User: The target is an anti-anti-sigma factor from Propionibacteriales.

Target sequence: MRDVEVVDRGSHEIVVFLRGDIDDAMEHDLRAALREIALLEEINDLDRVVVDARDVTTMGRAGLCFLLNLERYGEGRFEVDLSALSRPALRALERSHWHHLPVEA

Starting nanobody, numbered sequentially: QVQLQESGGGLVQAGGSLRLSCAASGNISGLFTTGWYRQAPGKERELVAGISVFGSTKYADSVKGRFTISRDNAKNTVYLQMNSLKPEDTAVYYCAVGRTLNSYRLESMDYWGQGTQVTVSS

Computed backbone of the complex, before any changes:
């Protein structure tokens, strides 16, 4: 099973699935997902990226940075929506302190 | 159930300032994005300013540099500071909240306030 999965739904829409422990061990997979979305946007001119996090068991710093980076990349390009959140993912988003997150490099 | 209450509207001279407030009550869990919209008579409702869960802001071109959106999470309140007001800013202003990261389309907003009138006289 993949912990992060990018699925092209057609009609200028992508769904990103996050599953399990979205922590620092996933940093490379999350960066690869961002690059894949960037490539698909360049090719297909996306309207929306939908994040589905219903199966997330923990959401750590790497997961929150992924969402922040996706939002920033989407500015002027596509909208980023949520389709489903597990309770841990919801709590992580509600309690995050964005001043402590790394902002790109 | 969520209730949004706008306040701070009124009559002001051109060049003046107003600060609108949107206070949320009820079960606001998961409602990450807030937008201010306006609708003048005979026109479509349009986004004025928005703020995402991460604090990213968005502004209509017509208000950039004059309006500032901000959020006080402790009070569950979002503000719109409106400076250098012009007669064309006259409209009913609405706040709305949605379960989204940064979509401001009308259909993405789950709850709407009742609106507050802003009138800018020349």
């Amino acid at each position: 099973m993949r912990d992060v999965e990018v699925v092209d739904r057609g009609s200028h829409e992508i769904v990103v699935f996050l599953r399990g422990d979205i922590d620092d061990a996933m940093e490379h997979d999350l960066r690869a997902a961002l690059r894949e979305i960037a490539l698909l946007e360049e090719i297909n001119d996306l309207d929306r990226v939908v994040v589905d996090a219903r199966d997330v068991t923990t959401m750590g710093r790497a997961g929150l940075c992924f969402l922040l980076n996706l939002e920033r990349y989407g500015e002027g390009r596509f909208e980023v929506d949520l389709s489903a959140l597990s309770r841990p993912a919801l709590r992580a988003l509600e309690r995050s302190h964005w001043h402590h997150l790394p902002v790109e490099a | 159930q969520v209730q949004l209450q706008e306040s701070g509207g009124g009559l002001v001279q051109a060049g003046g300032s107003l600060r609108l407030s949107c206070a949320a009550s009820g079960n606001i869990s998961g409602l990450f994005t807030t937008g201010w919209y306006r609708q003048a008579p005979g026109k479509e409702r349009e986004l004025v300013a928005g703020i995402s869960v991460f604090g990213s802001t968005k502004y209509a071109d017509s208000v950039k540099g004059r309006f500032t959106i901000s959020r006080d999470n402790a009070k569950n309140t979002v503000y719109l500071q409106m400076n250098s007001l012009k007669p064309e800013d006259t409209a009913v202003y609405y706040c709305a909240v949605g379960r989204t990261l940064n979509s401001y389309r009308l259909e993405s907003m789950d709850y709407w306030g009742q609106g507050t009138q802003v009138t800018v006289s020349s």

Model: Every structure and binding outcome here is a prediction from a modelled interface, not a measurement.

User: Would the binder bind better or worse after S29G?

Model: Worse, by prediction. S29, in the binder's CDR1, hydrogen-bonds to E94 on a target helix. Glycine has no hydroxyl to offer and only grazes target L90 and E94, while binder F32 also loses contact with E94. The starting design remains the current lead.

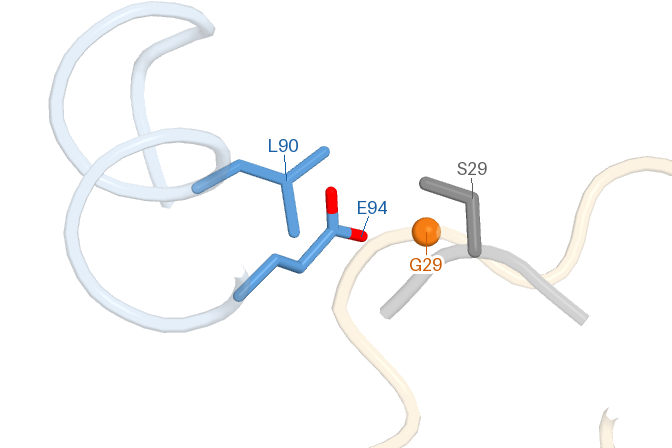
Binder swap S29G near target L90 and E94, with the old side chain gray, the new one orange and target residues blue. Throughout, dashed lines are the polar contacts of just the one model drawn; a bond that most other predictions lack is treated as absent in the text.

User: Should the S56F candidate bind worse than the current lead?

Model: No, it is predicted to bind far better. In CDR2, S56 hydrogen-bonds to target E71, whereas phenylalanine lies against both E71 and R72. Covering the hydrocarbon stems of these long helix side chains probably outweighs losing that bond and a backbone bond from binder L101 to target V80. This becomes the current lead.

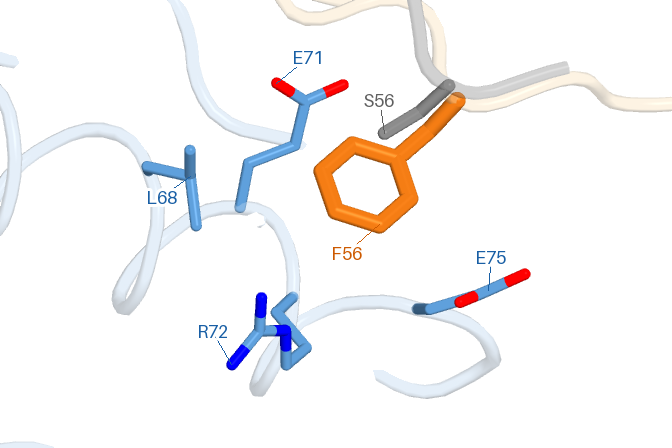
S56F beside target L68, E71, R72 and E75.

User: Is R99V expected to increase affinity?

Model: No, a large decrease is expected. Arginine and valine at this CDR3 position both just brush target L82, so the contacts do not explain the loss. R99 stays.

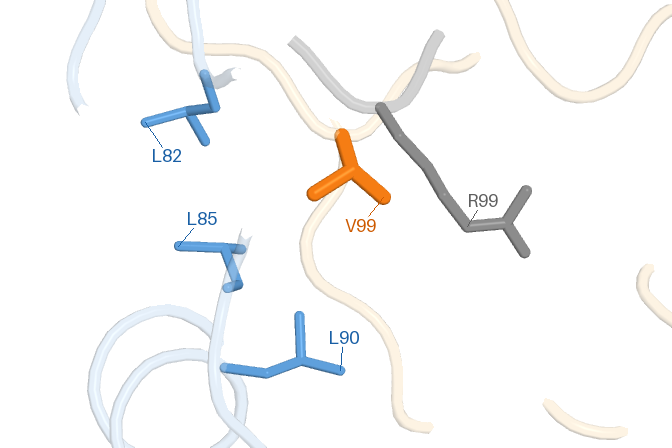
R99V near target L82, L85 and L90.

User: How does S52F affect the favourability of binding?

Model: It drops sharply in the prediction. The binder's S52, in CDR2, hydrogen-bonds to target E71, and with phenylalanine no reliable binding pose emerges. The ring cannot make that bond and may be too bulky, so serine stays.

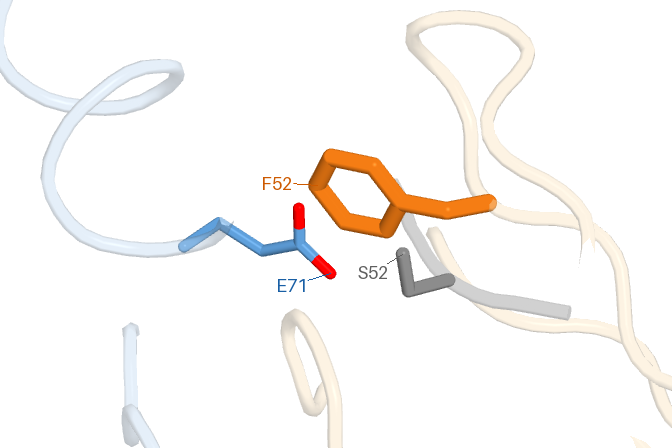
S52F beside target E71.

User: In the model, does F54G+N102S tighten or loosen the complex?

Model: It loosens it greatly, leaving no dependable pose. In the current lead, F54 in CDR2 rests on target L67 and L68, while N102 in CDR3 touches target E71 and hydrogen-bonds to the backbone of V80. Glycine removes a hydrophobic ring and serine shortens a polar side chain, but their effects cannot be separated. Neither is kept.

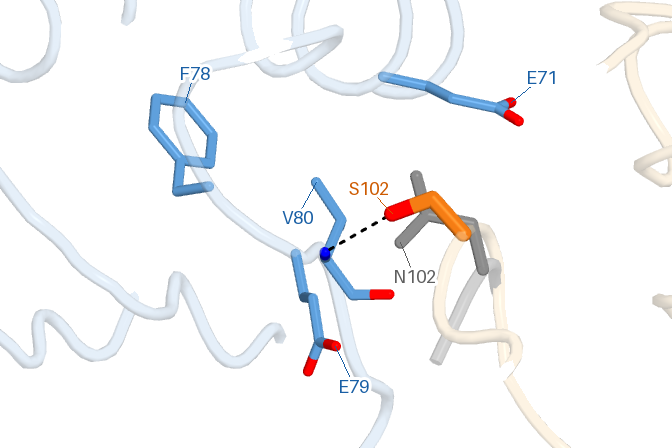
The N102S swap with target E71, F78, E79 and V80.

User: Explain briefly how S52K changes binding.

Model: It severely erodes predicted binding. Lysine might seem a natural replacement for serine's hydrogen bond to the acidic target E71, yet the model finds no convincing pose. As with phenylalanine, I suspect the side chain is too large. The swap is dropped.

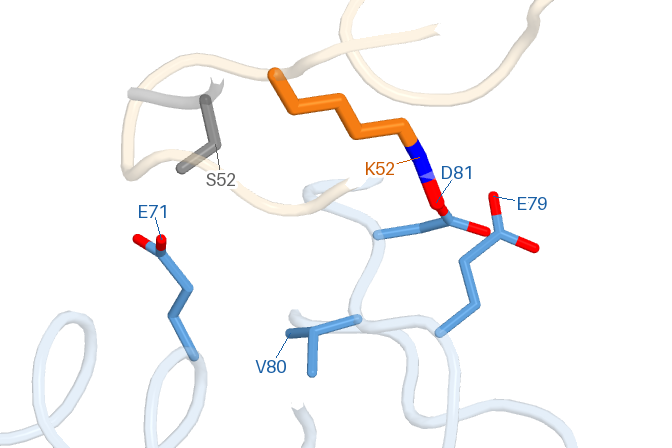
S52K with target E71, E79, V80 and D81.

User: Would the current lead, which carries S56F, bind better or worse after S29G?

Model: Much worse, the model suggests. The hydrogen bond to target E94 again gives way to glancing contact. CDR3 also rearranges, with binder T100 losing its bond to target D81 and backbone bonding to target V80 partly passing from N102 to L101. Both backgrounds favour keeping S29.

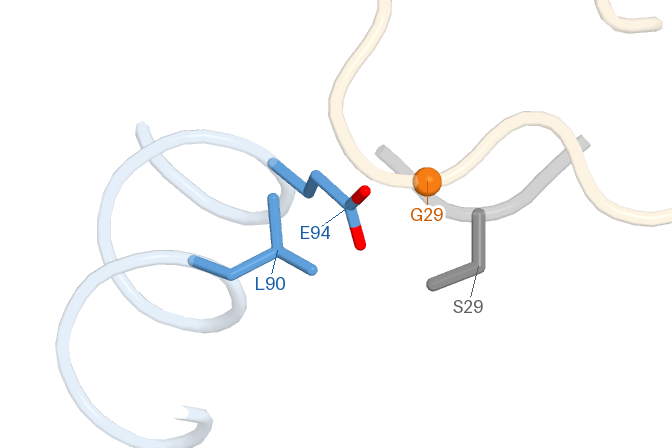
S29G near target L90 and E94.

User: Should the F32W candidate bind worse than the current lead?

Model: Yes, far worse in the prediction. F32, in CDR1, nestles against target L82, L85, L90, L93 and E94, a mostly hydrophobic patch. Tryptophan touches the same residues, but CDR3 bonding changes much as with S29G. The larger ring may disturb how the binder sits, so F32 stays.

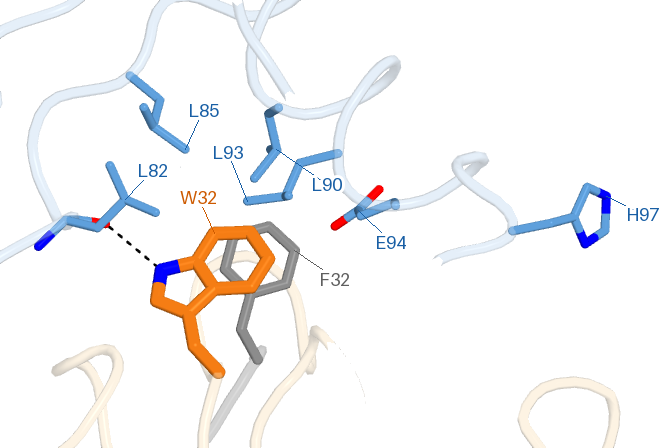
F32W among target L82, L85, L90, L93, E94 and H97.

User: Is S103A expected to increase affinity?

Model: Yes, an increase is expected. S103, in CDR3, hydrogen-bonds to E79 and touches D81 on a target strand, whereas alanine simply rests on E79. The pose shifts, bringing binder F56 onto target L68, T100 onto E79 and L101 onto E71. That new packing may outweigh the hydrogen bonds lost here and at binder T100 and N102. This is now the current lead.

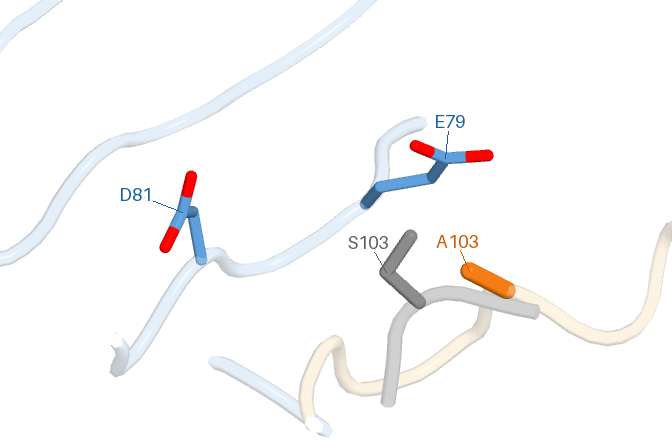
S103A beside target E79 and D81.

User: How does S52D+F54N affect the favourability of binding?

Model: It falls steeply in the model. Aspartate replaces the hydrogen bond to target E71 with a like charge close by. Asparagine does bond to E71, but of F54's hydrophobic partners on the target, L67, L68, L93 and W98, it keeps only L68. The pose moves, and either swap could be responsible. Both are discarded.

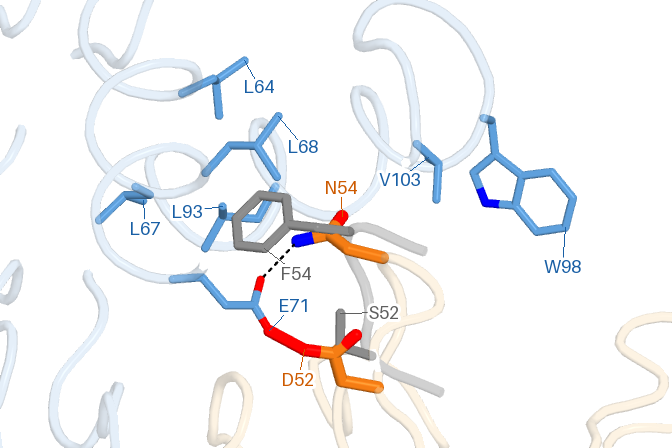
S52D+F54N with target L64, L67, L68, E71, L93, W98 and V103.

User: In the model, does F54A+F56D tighten or loosen the complex?

Model: It loosens it so much that no trustworthy pose remains. The pair removes both CDR2 rings, one from the target's leucine-rich patch and one from L68, E71 and R72. Aspartate could also repel target E71, though neither effect is isolated. The current lead keeps both rings.

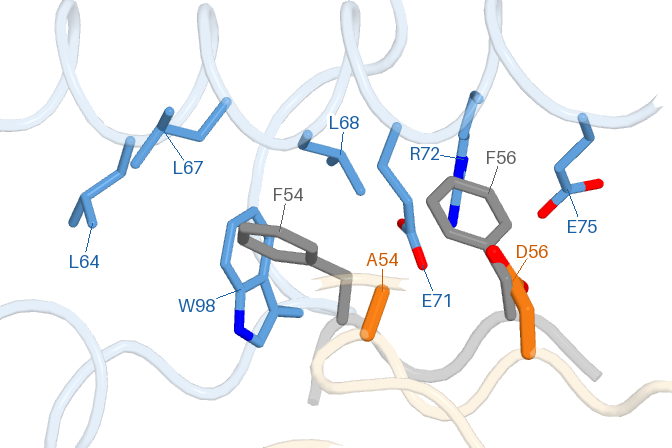
F54A+F56D with target L64, L67, L68, E71, R72, E75 and W98.

User: Explain briefly how T33I changes binding.

Model: It strongly weakens predicted binding. Neither residue at this CDR1 position keeps a steady hold on the target, yet binder T100 leaves target E79 and N102 changes partners. The effect is presumably indirect, perhaps through loop shape. T33 stays.

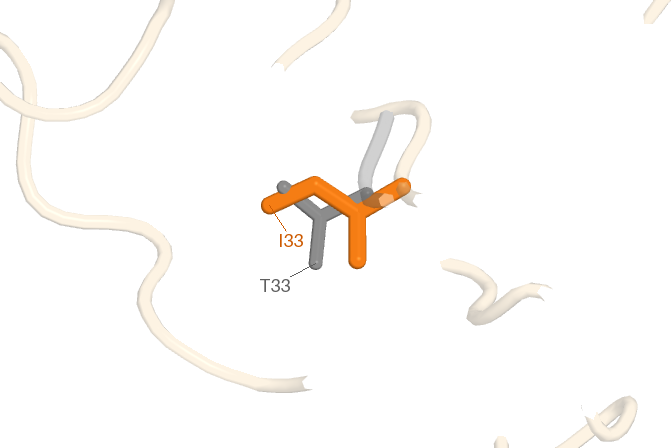
T33I, with no target residue close enough to draw.

User: Would the binder bind better or worse after F54V?

Model: Worse, according to the model. Valine still touches target L67, L68 and W98 but no longer reaches E71 or L93. New contacts with target E75, including a salt bridge from binder K58, evidently do not compensate. The patch seems to need size as well as hydrophobicity, so F54 stays.

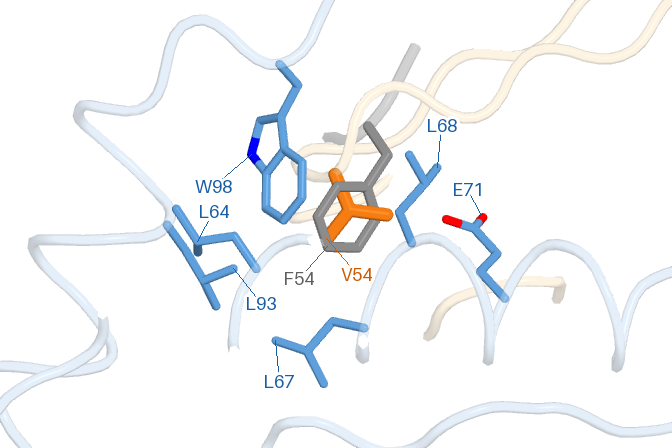
F54V with target L64, L67, L68, E71, L93 and W98.

User: Should the Y104W candidate bind worse than the current lead?

Model: Yes, it is predicted to be far worse. Y104, in CDR3, has no lasting target contact, while tryptophan gains a backbone hydrogen bond to target E79. Other bonds form too, but binder F32 leaves target L82, T100 leaves E79 and L101 leaves E71. That lost packing may be the cost, and the candidate is set aside.

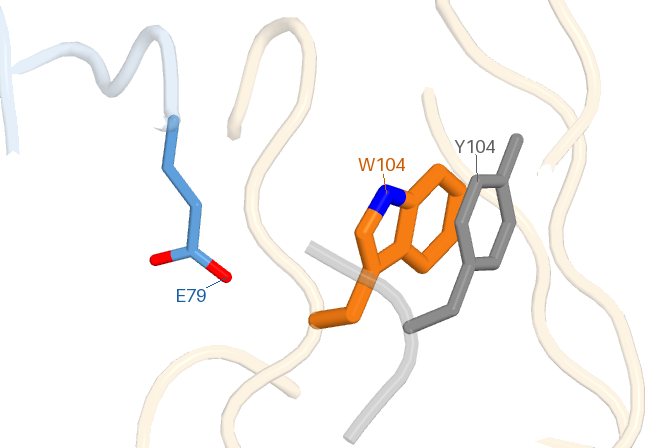
Y104W beside target E79.

User: Is L31F+Y104W expected to increase affinity?

Model: Yes, an increase is expected. Neither position, in CDR1 or CDR3, steadily touches the target before or after, so contacts offer no explanation. Since Y104W alone does badly, F31 appears to matter in its company, possibly by shaping the loops, but L31F is not tested alone. The pair joins the current lead.

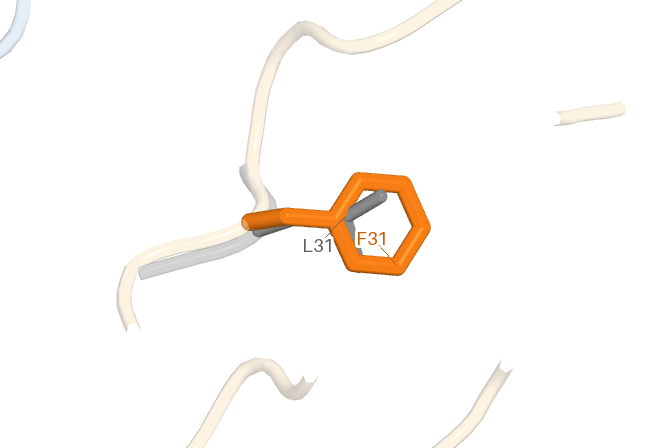
The L31F swap, with no target residue close enough to draw.

User: How does F54I+L101E affect the favourability of binding?

Model: It is predicted to fall a long way, with no credible pose. Binder L101 lies against target E71, V80 and L82 and pairs with V80's backbone. Glutamate would put a negative charge in this partly greasy, partly acidic spot, while isoleucine offers target L67, L68, L93 and W98 less surface than F54. Either could hurt, and neither is kept.

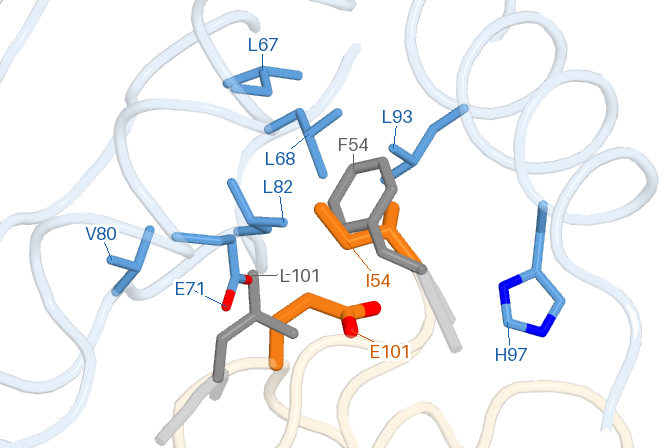
F54I+L101E with target L67, L68, E71, V80, L82, L93 and H97.

User: In the model, does T100S tighten or loosen the complex?

Model: It loosens it substantially, and the pose becomes uncertain. T100, in CDR3, presses against target E79. Serine keeps the hydroxyl but lacks the methyl group, which may provide packing or keep the loop extended along the target strand. T100 stays.

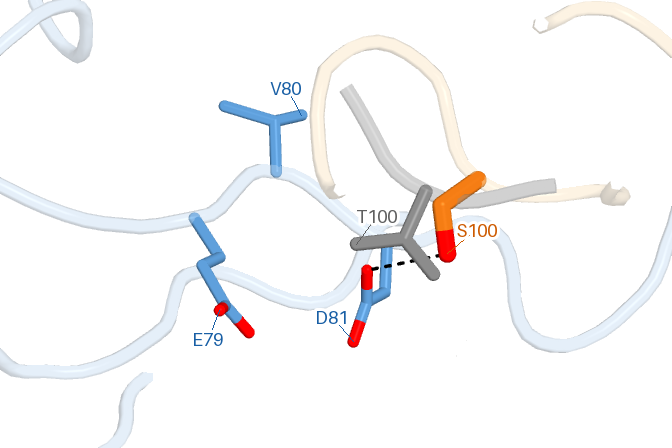
T100S beside target E79, V80 and D81.

User: Explain briefly how V53K+F54H changes binding.

Model: It badly erodes predicted binding, and no pose can be trusted. In CDR2, V53 touches target L93, and F54 covers L67, L68, L93 and W98. A charge and a polar ring both seem ill suited to that hydrophobic surface, though their shares are unknown. The current lead is unchanged.

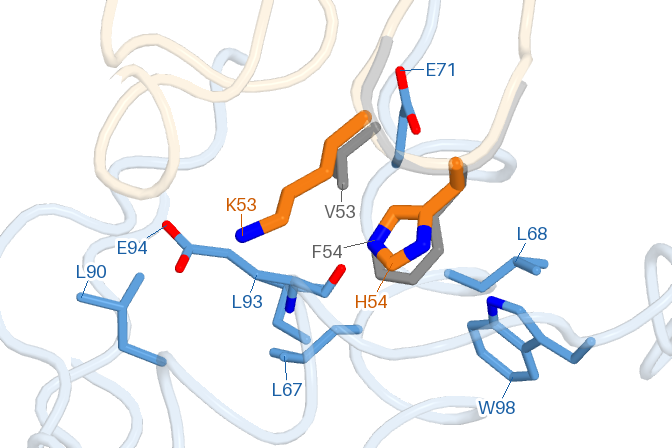
V53K+F54H laid onto the earlier design's pose, with target L67, L68, E71, L90, L93, E94 and W98.

User: Which design comes out best, and what does this target want?

Model: The best carries L31F+S56F+S103A+Y104W. It is predicted to bind far better than the start, with a confidently modelled interface.

Final sequence: QVQLQESGGGLVQAGGSLRLSCAASGNISGFFTTGWYRQAPGKERELVAGISVFGFTKYADSVKGRFTISRDNAKNTVYLQMNSLKPEDTAVYYCAVGRTLNAWRLESMDYWGQGTQVTVSS

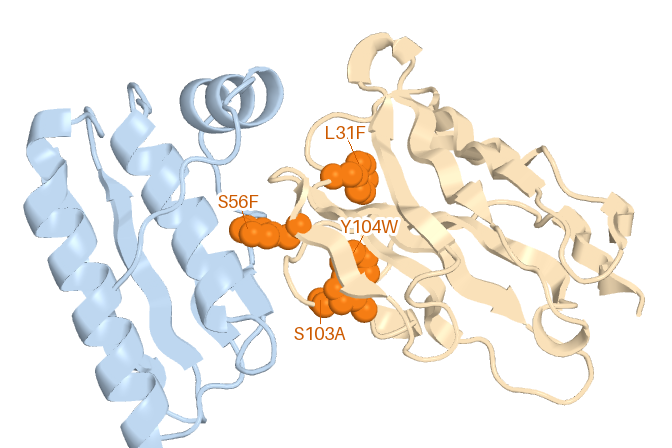
The final complex, with the target pale blue, the binder pale orange and side chains that differ from the start as orange spheres.

The predictions favour hydrophobic side chains of the right size over the target's helices and nearby loops: binder F32 on L82, L90 and L93, V53 on L93, F54 on L67, L68, L93 and W98, and F56 on L68, E71 and R72. Small polar contacts flank these, with binder S29 and the G30 backbone bonding to target E94, and S52 to E71.

Along the target strand, they favour binder T100 and a small A103 against E79, with R105 forming a salt bridge to it. Binder L101 pairs with the backbone of target V80, and N102 bonds to the backbones of E71 and F78.

They disfavour glycine at binder position 29, tryptophan at 32, bulk or charge at 52, smaller or more polar residues at 54, and serine at 100. Positions with little target contact also need care: R99 and T33 are best retained, and W104 is favoured only alongside F31.